# An antibody Fv against a DUF5808 protein, substitution by substitution

A glutamate sits in a loop of the DUF5808 domain-containing protein from an Acidimicrobiia bacterium, and both chains of the starting antibody Fv reach toward it. All structures and binding effects here are computed rather than measured, so they may be mistaken.

Target: MRTTARTDKKSRSGNWKPLKILALGLVIAAVIKELRLPQEERTWHGALGGFVPYDFRMPTMDKVKHTFWDPEGSIIVDRVFGVGWTINLGAVVAKVRSLAG

Starting Fv: VH: DVQLQESGPSLVKPSQTLSLTCSVTGDLIELYAWSWIRKFPGNRLEYMGYVNVVGKAKYNPSLKSRISITRDTSKNQYYLDLNSVTTEDTATYYCANRNGNYWGQGTLVTVSA VL: DIVLTQSPATLSVTPGNSVSLSCRASQSINENLHWYQQKSHESPRLLIKYTSLLESGIPSRFRGRGRGTRFRLSINSVETEDFGMYFCQQIKDLLYTFGGGTKLEIK

A model of the two together, with the target as the first chain:
Amino acid sequence: MRTTARTDKKSRSGNWKPLKILALGLVIAAVIKELRLPQEERTWHGALGGFVPYDFRMPTMDKVKHTFWDPEGSIIVDRVFGVGWTINLGAVVAKVRSLAG
Amino acid sequence: DVQLQESGPSLVKPSQTLSLTCSVTGDLIELYAWSWIRKFPGNRLEYMGYVNVVGKAKYNPSLKSRISITRDTSKNQYYLDLNSVTTEDTATYYCANRNGNYWGQGTLVTVSA
Amino acid sequence: DIVLTQSPATLSVTPGNSVSLSCRASQSINENLHWYQQKSHESPRLLIKYTSLLESGIPSRFRGRGRGTRFRLSINSVETEDFGMYFCQQIKDLLYTFGGGTKLEIK
Repeated sequence: MRTTARTDKKSRSGNWKPLKILALGLVIAAVIKELRLPQEERTWHGALGGFVPYDFRMPTMDKVKHTFWDPEGSIIVDRVFGVGWTINLGAVVAKVRSLAG
Repeated sequence: DVQLQESGPSLVKPSQTLSLTCSVTGDLIELYAWSWIRKFPGNRLEYMGYVNVVGKAKYNPSLKSRISITRDTSKNQYYLDLNSVTTEDTATYYCANRNGNYWGQGTLVTVSA
Repeated sequence: DIVLTQSPATLSVTPGNSVSLSCRASQSINENLHWYQQKSHESPRLLIKYTSLLESGIPSRFRGRGRGTRFRLSINSVETEDFGMYFCQQIKDLLYTFGGGTKLEIK
């Protein structure tokens, strides 16, 4: 049994389009949420529906480091800029090394 | 949403071991790093230590010979053991995630004869 | 070891006025500083991350600034629910130590 068509589809952008549309929709929803606020009350960070975090503020260098490479930190962290969550690769590498040892 | 709850005795005698449990719901503890913090009478906070995602802990040097922080991923709990307590260990003990945005309610532990 | 010194120890203010709280680090921590509020009989509440980034759900009257060794927390138009303890915390080192705190109380 061959899965050549599935492999080609996976290597193409077709499998990613629903995820990209969802991500764009969440970004648009977060922007609309902020724009409906009076200008003086706009913070450009928060959570959609109290659950999905968003942050459109200028990140600090220290926040970027703690988000992407902190071996002593959590694996799942809020995205530095944008909507949703991301992976702290420093913590993942630390976990993988511990399993190999 | 993530919720943390401390449990354990409210009264411990001097020289005994203080043992507390933090029960975590709403996420898997092995994906995050977790801390213990205490507040003394007089409103001073002390960061006691943490356990990282690989299960290794690091401790405040002031407590290093007396403290142990461990976890049990099957129960989704992590623990504090503080040996050889004195009345100076009387405090409200908090569990929290390492990022500091989720805290338990805190539990007052009194060390008294 | 990084020592955080908060001043003043106690700050009395009439609601509606603005205040500023100080935190000084014994060595540079860049922007690796968090601010917490703790009211009586409550757990600490994270207010500000990385010196200036307001945590979700925290009112915009709170503002943080600073870099290196000198940091400030400002509260514009203090409200009655703002009274309590305020702590800075450094996250430069692995052991996230706290400052001694500032008590904000009604004048």

Numbering runs sequentially along each chain. Binder residues carry VH or VL, and residues without a chain label belong to the target. The glutamate is Glu72. VH covers its loop and a helix bearing Lys95, while VL meets the helix carrying Asp62, Lys63 and His66. Each round is compared with the parent, the best design so far.

## Round 1: VH Tyr50Arg, VL Leu53Glu and Leu94Gly

Changing VH tyrosine 50 to arginine, VL leucine 53 to glutamate and VL leucine 94 to glycine has a negative predicted effect. VH Tyr50 and VL Leu94 both meet Glu72 in the parent, and neither replacement holds a target contact. VL Glu53 trades packing against Arg57 and Lys63 for a hydrogen bond to His66. The pose shifts, and a new salt bridge from VH Arg98 to Asp70 apparently cannot compensate.

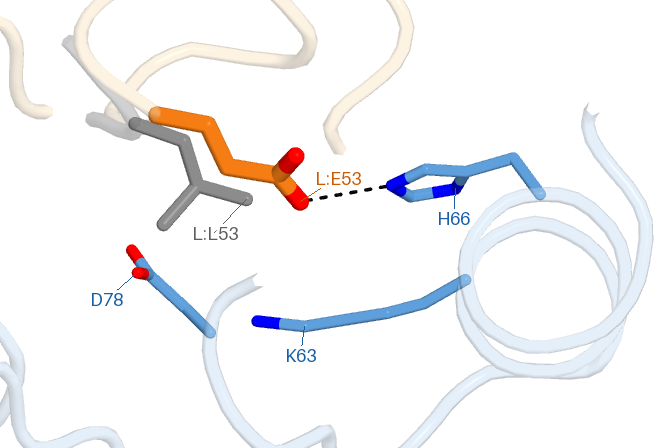
VL Leu53Glu near Lys63, His66 and Asp78, with the old binder laid onto the new pose, the old side chain gray, the new one orange and target residues blue. Only one of the repeated predictions is pictured each time, with dashes for its possible hydrogen bonds; only those that persist from model to model count as bonds in the text.

## Round 2: VL Ile29His, Asn30Lys and Glu31Lys

With VL isoleucine 29 to histidine, asparagine 30 to lysine and glutamate 31 to lysine, the design ranks far lower. All three CDR-L1 positions lie near Asp62, which hydrogen-bonds to the VL Glu31 backbone. Positive charge looks complementary here, but the variant cannot be placed reliably, so contacts offer no explanation.

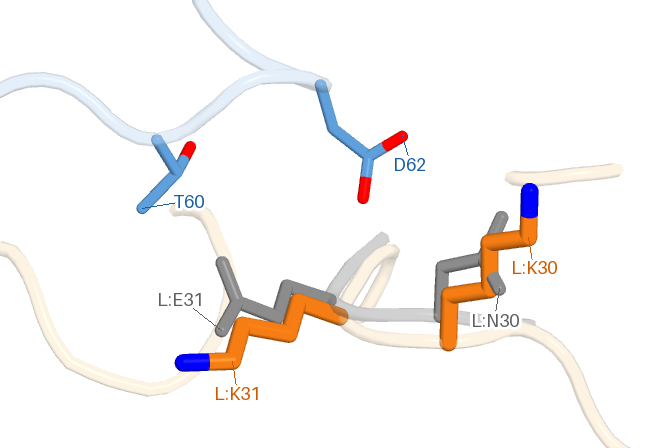
VL Glu31Lys and Asn30Lys beside Thr60 and Asp62.

## Round 3: VH Ala33Gln and VL Asn32Tyr

The modelled interaction gets much weaker with VH alanine 33 to glutamine and VL asparagine 32 to tyrosine. In the parent, VH Ala33 rests against Gly73 and VL Asn32 hydrogen-bonds to Asp62. Larger side chains may crowd these close approaches, though the variant's placement is too uncertain to tell.

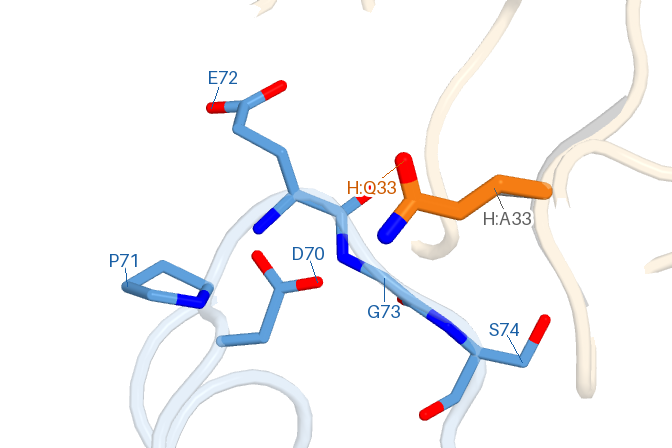
VH Ala33Gln beside the loop from Asp70 to Ser74, with the variant laid onto the parent's pose.

## Round 4: VL Leu54Ile and Ser56Asp

VL leucine 54 to isoleucine and serine 56 to aspartate together rank higher, giving a new parent. Both sit in CDR-L2, where VL Ile54 keeps the backbone hydrogen bonds to His45 and Arg57, and VL Asp56 lies against Gly46 as the serine does. These unchanged contacts do not explain the gain.

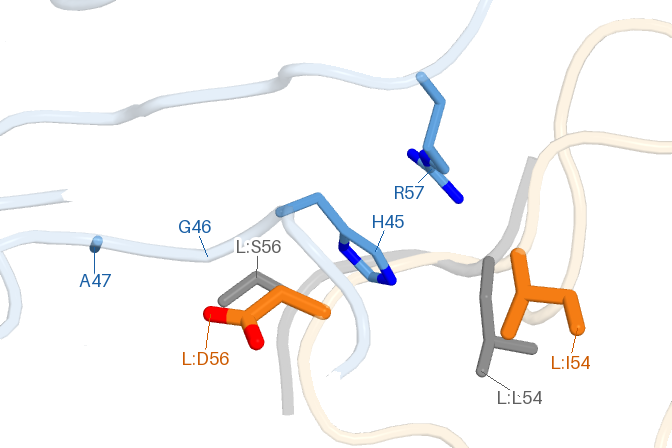
VL Ser56Asp and Leu54Ile with His45, Gly46, Ala47 and Arg57.

## Round 5: VH Glu30Tyr and VL Tyr96Thr

For VH glutamate 30 to tyrosine with VL tyrosine 96 to threonine, the predicted effect is strongly negative. VH Glu30 only grazes Ile75 and Lys95, and VL Tyr96 only brushes His66 and Asp70. Neither replacement keeps a stable contact, and CDR-H1 loses packing against Gly73 and Ile76. Such peripheral residues may help seat their neighbours.

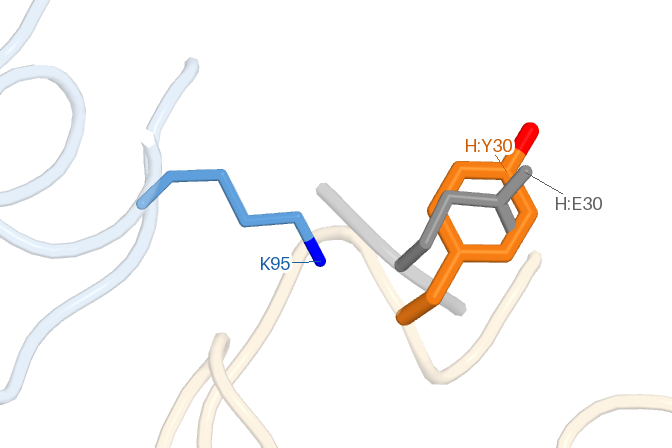
VH Glu30Tyr near Lys95.

## Round 6: VL Asn32Asp, Asp56Ser and Leu94Thr

VL asparagine 32 to aspartate, aspartate 56 to serine and leucine 94 to threonine yield a design that ranks lower. The parent's VL Asn32 hydrogen-bonds to Asp62 and His66. Aspartate keeps the His66 bond but faces Asp62 with a like charge, a plausible penalty. The shorter VL Thr94 scarcely reaches Glu72, while VL Ser56 stays against Gly46.

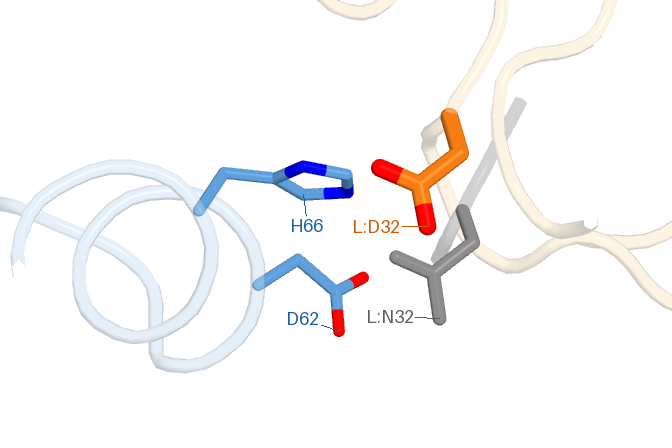
VL Asn32Asp with Asp62 and His66.

## Round 7: VH Asn52Leu and VL Asn30Phe

Pairing VH asparagine 52 to leucine with VL asparagine 30 to phenylalanine makes the modelled interaction far weaker. VH Asn52, in CDR-H2, hydrogen-bonds to Glu72, which a leucine side chain cannot do, and VL Asn30 merely skirts Asp62. Putting nonpolar groups beside carboxylates may be costly, but no dependable structure emerges to check this.

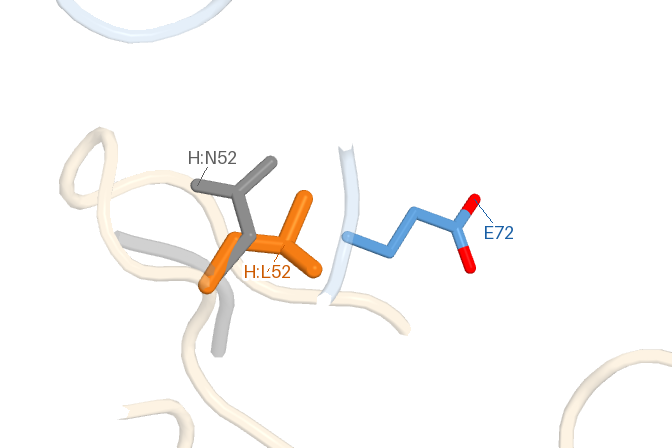
VH Asn52Leu beside Glu72.

## Round 8: VL Ile29Lys and Leu53Arg

The predicted effect of VL isoleucine 29 to lysine and leucine 53 to arginine is negative. VL Lys29 remains marginal to Asp62. VL Arg53 gains a salt bridge with Asp55 and a hydrogen bond to the Met58 backbone, but puts positive charge beside Arg57, where leucine offers neutral packing. With round 1, this suggests that either charge suits the position poorly, although neither is tested alone.

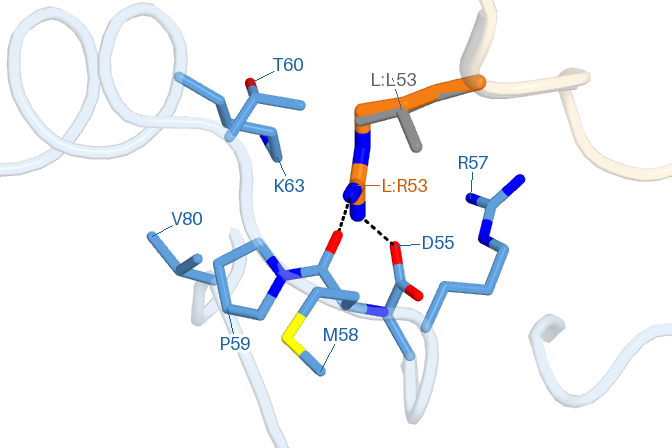
VL Leu53Arg among Asp55, Arg57, Met58 and Lys63.

## Round 9: VH Arg98Ser, VL Asn30Tyr and Tyr50Trp

Combining VH arginine 98 to serine, VL asparagine 30 to tyrosine and VL tyrosine 50 to tryptophan ranks much lower. In the parent, VH Arg98 reaches from CDR-H3 to the Glu72 backbone, VL Tyr50 lies across Asp62, Lys63 and His66, and VL Asn30 is peripheral. Serine may be too short and tryptophan too broad, but the predicted arrangement is too doubtful to assign a cause.

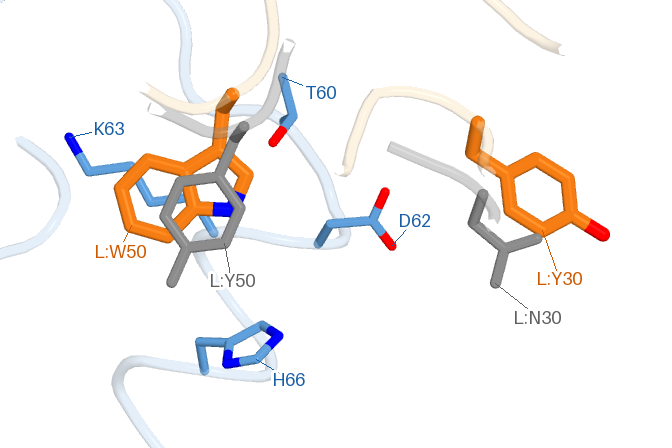
VL Tyr50Trp and Asn30Tyr with Thr60, Asp62, Lys63 and His66.

## Round 10: VH Tyr32Asp and VL Asn30Asp

With VH tyrosine 32 to aspartate and VL asparagine 30 to aspartate, the modelled interaction gets weaker. VH Asp32 gains a hydrogen bond to Ser74 but gives up the ring's contact with Ile76, and VH Ala33 loses Gly73 and Ser74. VL Asp30 brings negative charge close to Asp62. That repulsion may help outweigh gains elsewhere, including a salt bridge from VH Arg98 to Asp70.

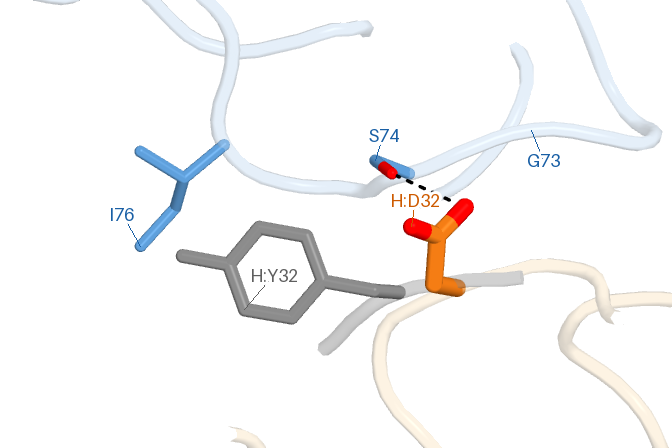
VH Tyr32Asp with Gly73, Ser74 and Ile76.

## Round 11: VH Glu30Arg and VL Ile91Leu

VH glutamate 30 to arginine and VL isoleucine 91 to leucine have a large negative predicted effect. VL Ile91, in CDR-L3, nestles against His66 and hydrogen-bonds to it through the backbone, whereas leucine, branched differently, hardly touches it. VH Arg30 just reaches Lys95, replacing a complementary charge with a like one. Either change could be responsible.

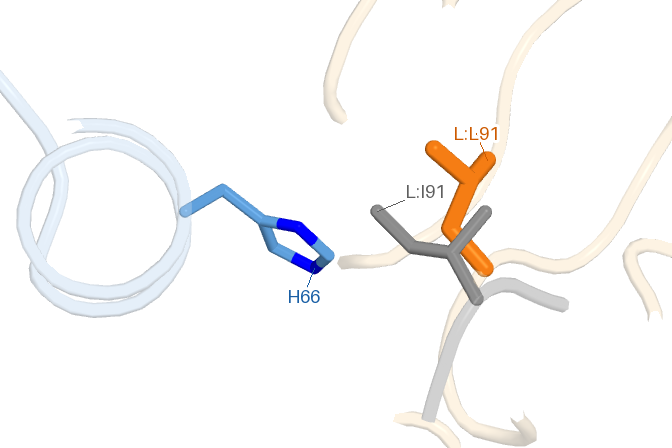
VL Ile91Leu beside His66.

## Round 12: VH Val53Thr, VL Asn32Arg and Leu94His

The design ranks lower after VH valine 53 to threonine, VL asparagine 32 to arginine and VL leucine 94 to histidine. VH Thr53 preserves valine's contacts with Ser74, Ile75 and Lys95. VL Arg32 forms a salt bridge with Asp62, but VL Glu31 and VL Tyr50 lose their hold on that aspartate. VL His94 largely withdraws from Glu72, and VH Arg98 loses its bond there. The bridge seems insufficient to offset these losses.

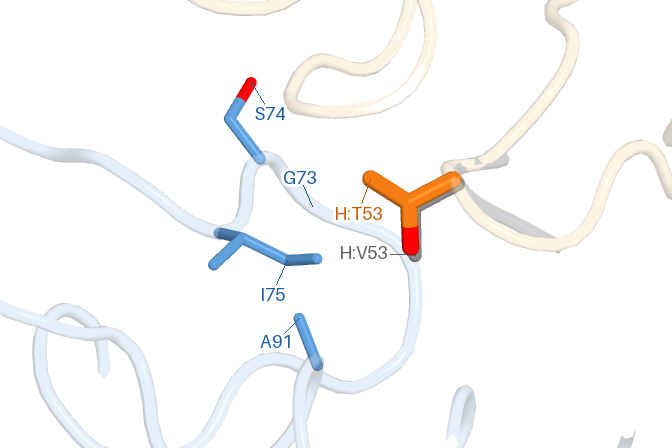
VH Val53Thr with Gly73, Ser74, Ile75 and Ala91.

## Round 13: VH Tyr32Asn, VL Glu31Ala and Asp93Gly

VH tyrosine 32 to asparagine, VL glutamate 31 to alanine and VL aspartate 93 to glycine make the modelled interaction stronger, and the variant becomes the parent. VL Ala31 gives up Thr60 but keeps the backbone bond to Asp62 while removing a like charge. VH Asn32 hydrogen-bonds to Ser74, and VL position 93 has no stable target contact either way. CDR-H1 loses much the same contacts as in round 10, so the difference may lie in charge: asparagine is neutral, and an acid near Asp62 is removed rather than added.

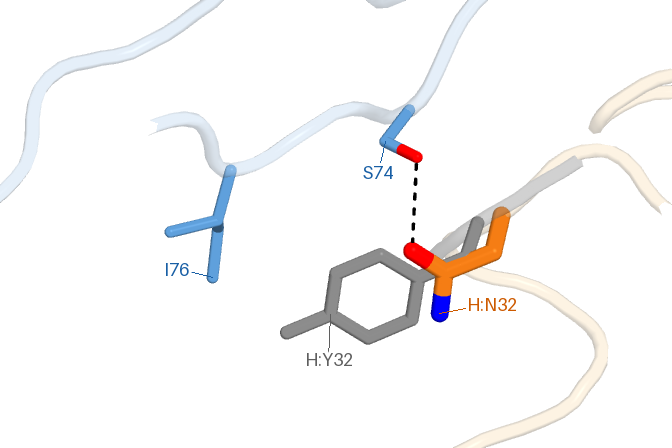
VH Tyr32Asn with Ser74 and Ile76.

## Round 14: VH Tyr50His and Asn101Asp

For VH tyrosine 50 to histidine with asparagine 101 to aspartate, the predicted effect is positive, and both are carried forward. The smaller VH His50 no longer packs against Glu72 but retains the hydrogen bond that arginine loses in round 1. VH Lys58 now meets Glu72, VH Ala33 regains Gly73, and VH Arg98 bridges to Asp70. Like the asparagine, VH Asp101 makes no lasting target contact, so any contribution is probably indirect.

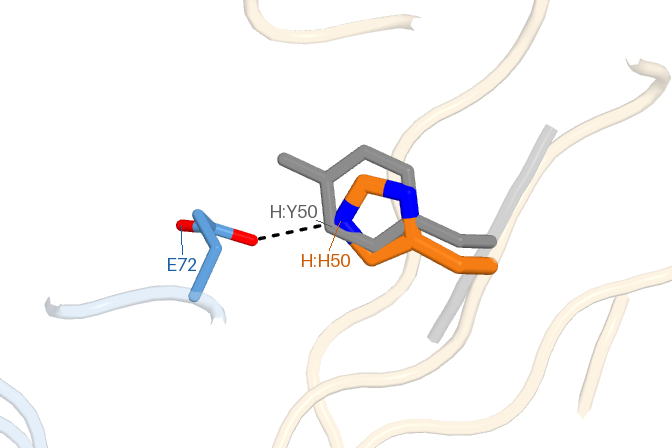
VH Tyr50His beside Glu72.

## Round 15: VH Asn52Tyr and VL Asp56His

VH asparagine 52 to tyrosine plus VL aspartate 56 to histidine ranks far lower. VH Tyr52 still touches Glu72 but loses the hydrogen bond, and VL Leu94 loses its contact there. VL His56 keeps Gly46 and adds packing and a hydrogen bond at Ala47. As in round 7, the lost amide is a likely cause, though it is not isolated.

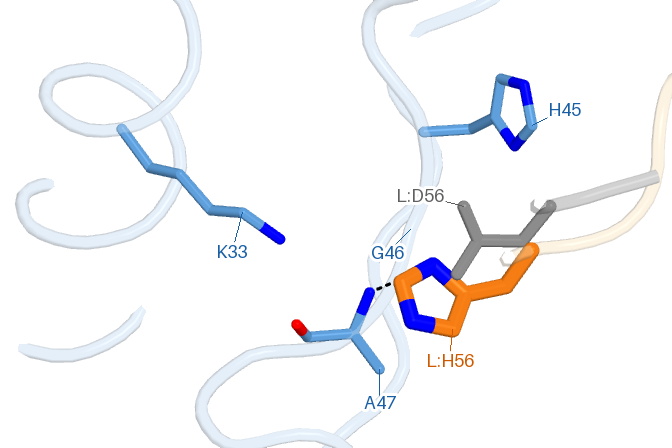
VL Asp56His with Lys33, His45, Gly46 and Ala47.

## The resulting Fv

The best design is that of round 14, which ranks far higher than the start and has a confidently predicted interface. It carries VH Asn32, His50 and Asp101, and VL Ala31, Ile54, Asp56 and Gly93.

Final Fv: VH: DVQLQESGPSLVKPSQTLSLTCSVTGDLIELNAWSWIRKFPGNRLEYMGHVNVVGKAKYNPSLKSRISITRDTSKNQYYLDLNSVTTEDTATYYCANRNGDYWGQGTLVTVSA VL: DIVLTQSPATLSVTPGNSVSLSCRASQSINANLHWYQQKSHESPRLLIKYTSLIEDGIPSRFRGRGRGTRFRLSINSVETEDFGMYFCQQIKGLLYTFGGGTKLEIK

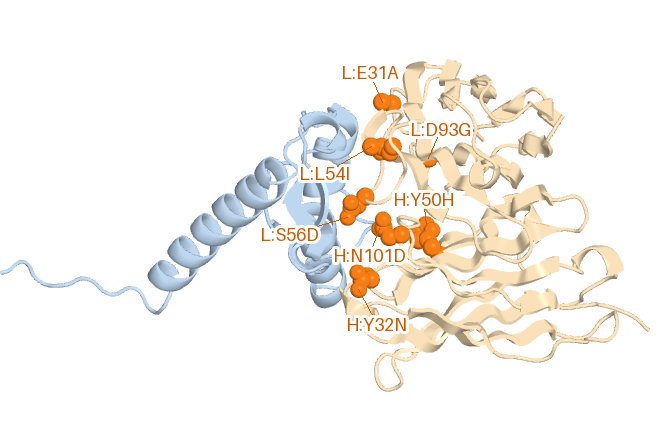
The final complex, with the target pale blue, the binder pale orange and side chains that differ from the start as orange spheres.

## What this target wants

The predictions favor surrounding Glu72 with compact hydrogen-bond donors at VH His50 and Asn52, a salt bridge from VH Lys58, and packing from VL Leu94. VH Arg98 also pairs with Asp70. Along the same loop, small VH Ala33 fits Gly73, neutral VH Asn32 bonds to Ser74, and the VH Leu31 backbone holds Ile75. VH Val53 and Val54 supply nonpolar cover from there to the Lys95 helix.

Around Asp62 and His66, they favor neutral residues: small VL Ala31, the amide of VL Asn32, the ring of VL Tyr50 and branched VL Ile91, with VL Leu53 against Arg57 and Lys63.

Since every substitution comes with others, these preferences are inferences. The predictions argue against acids or clustered bases beside Asp62, charge at VL position 53, bulky replacements at VH positions 30, 33 and 52, and trading established contacts for a new salt bridge.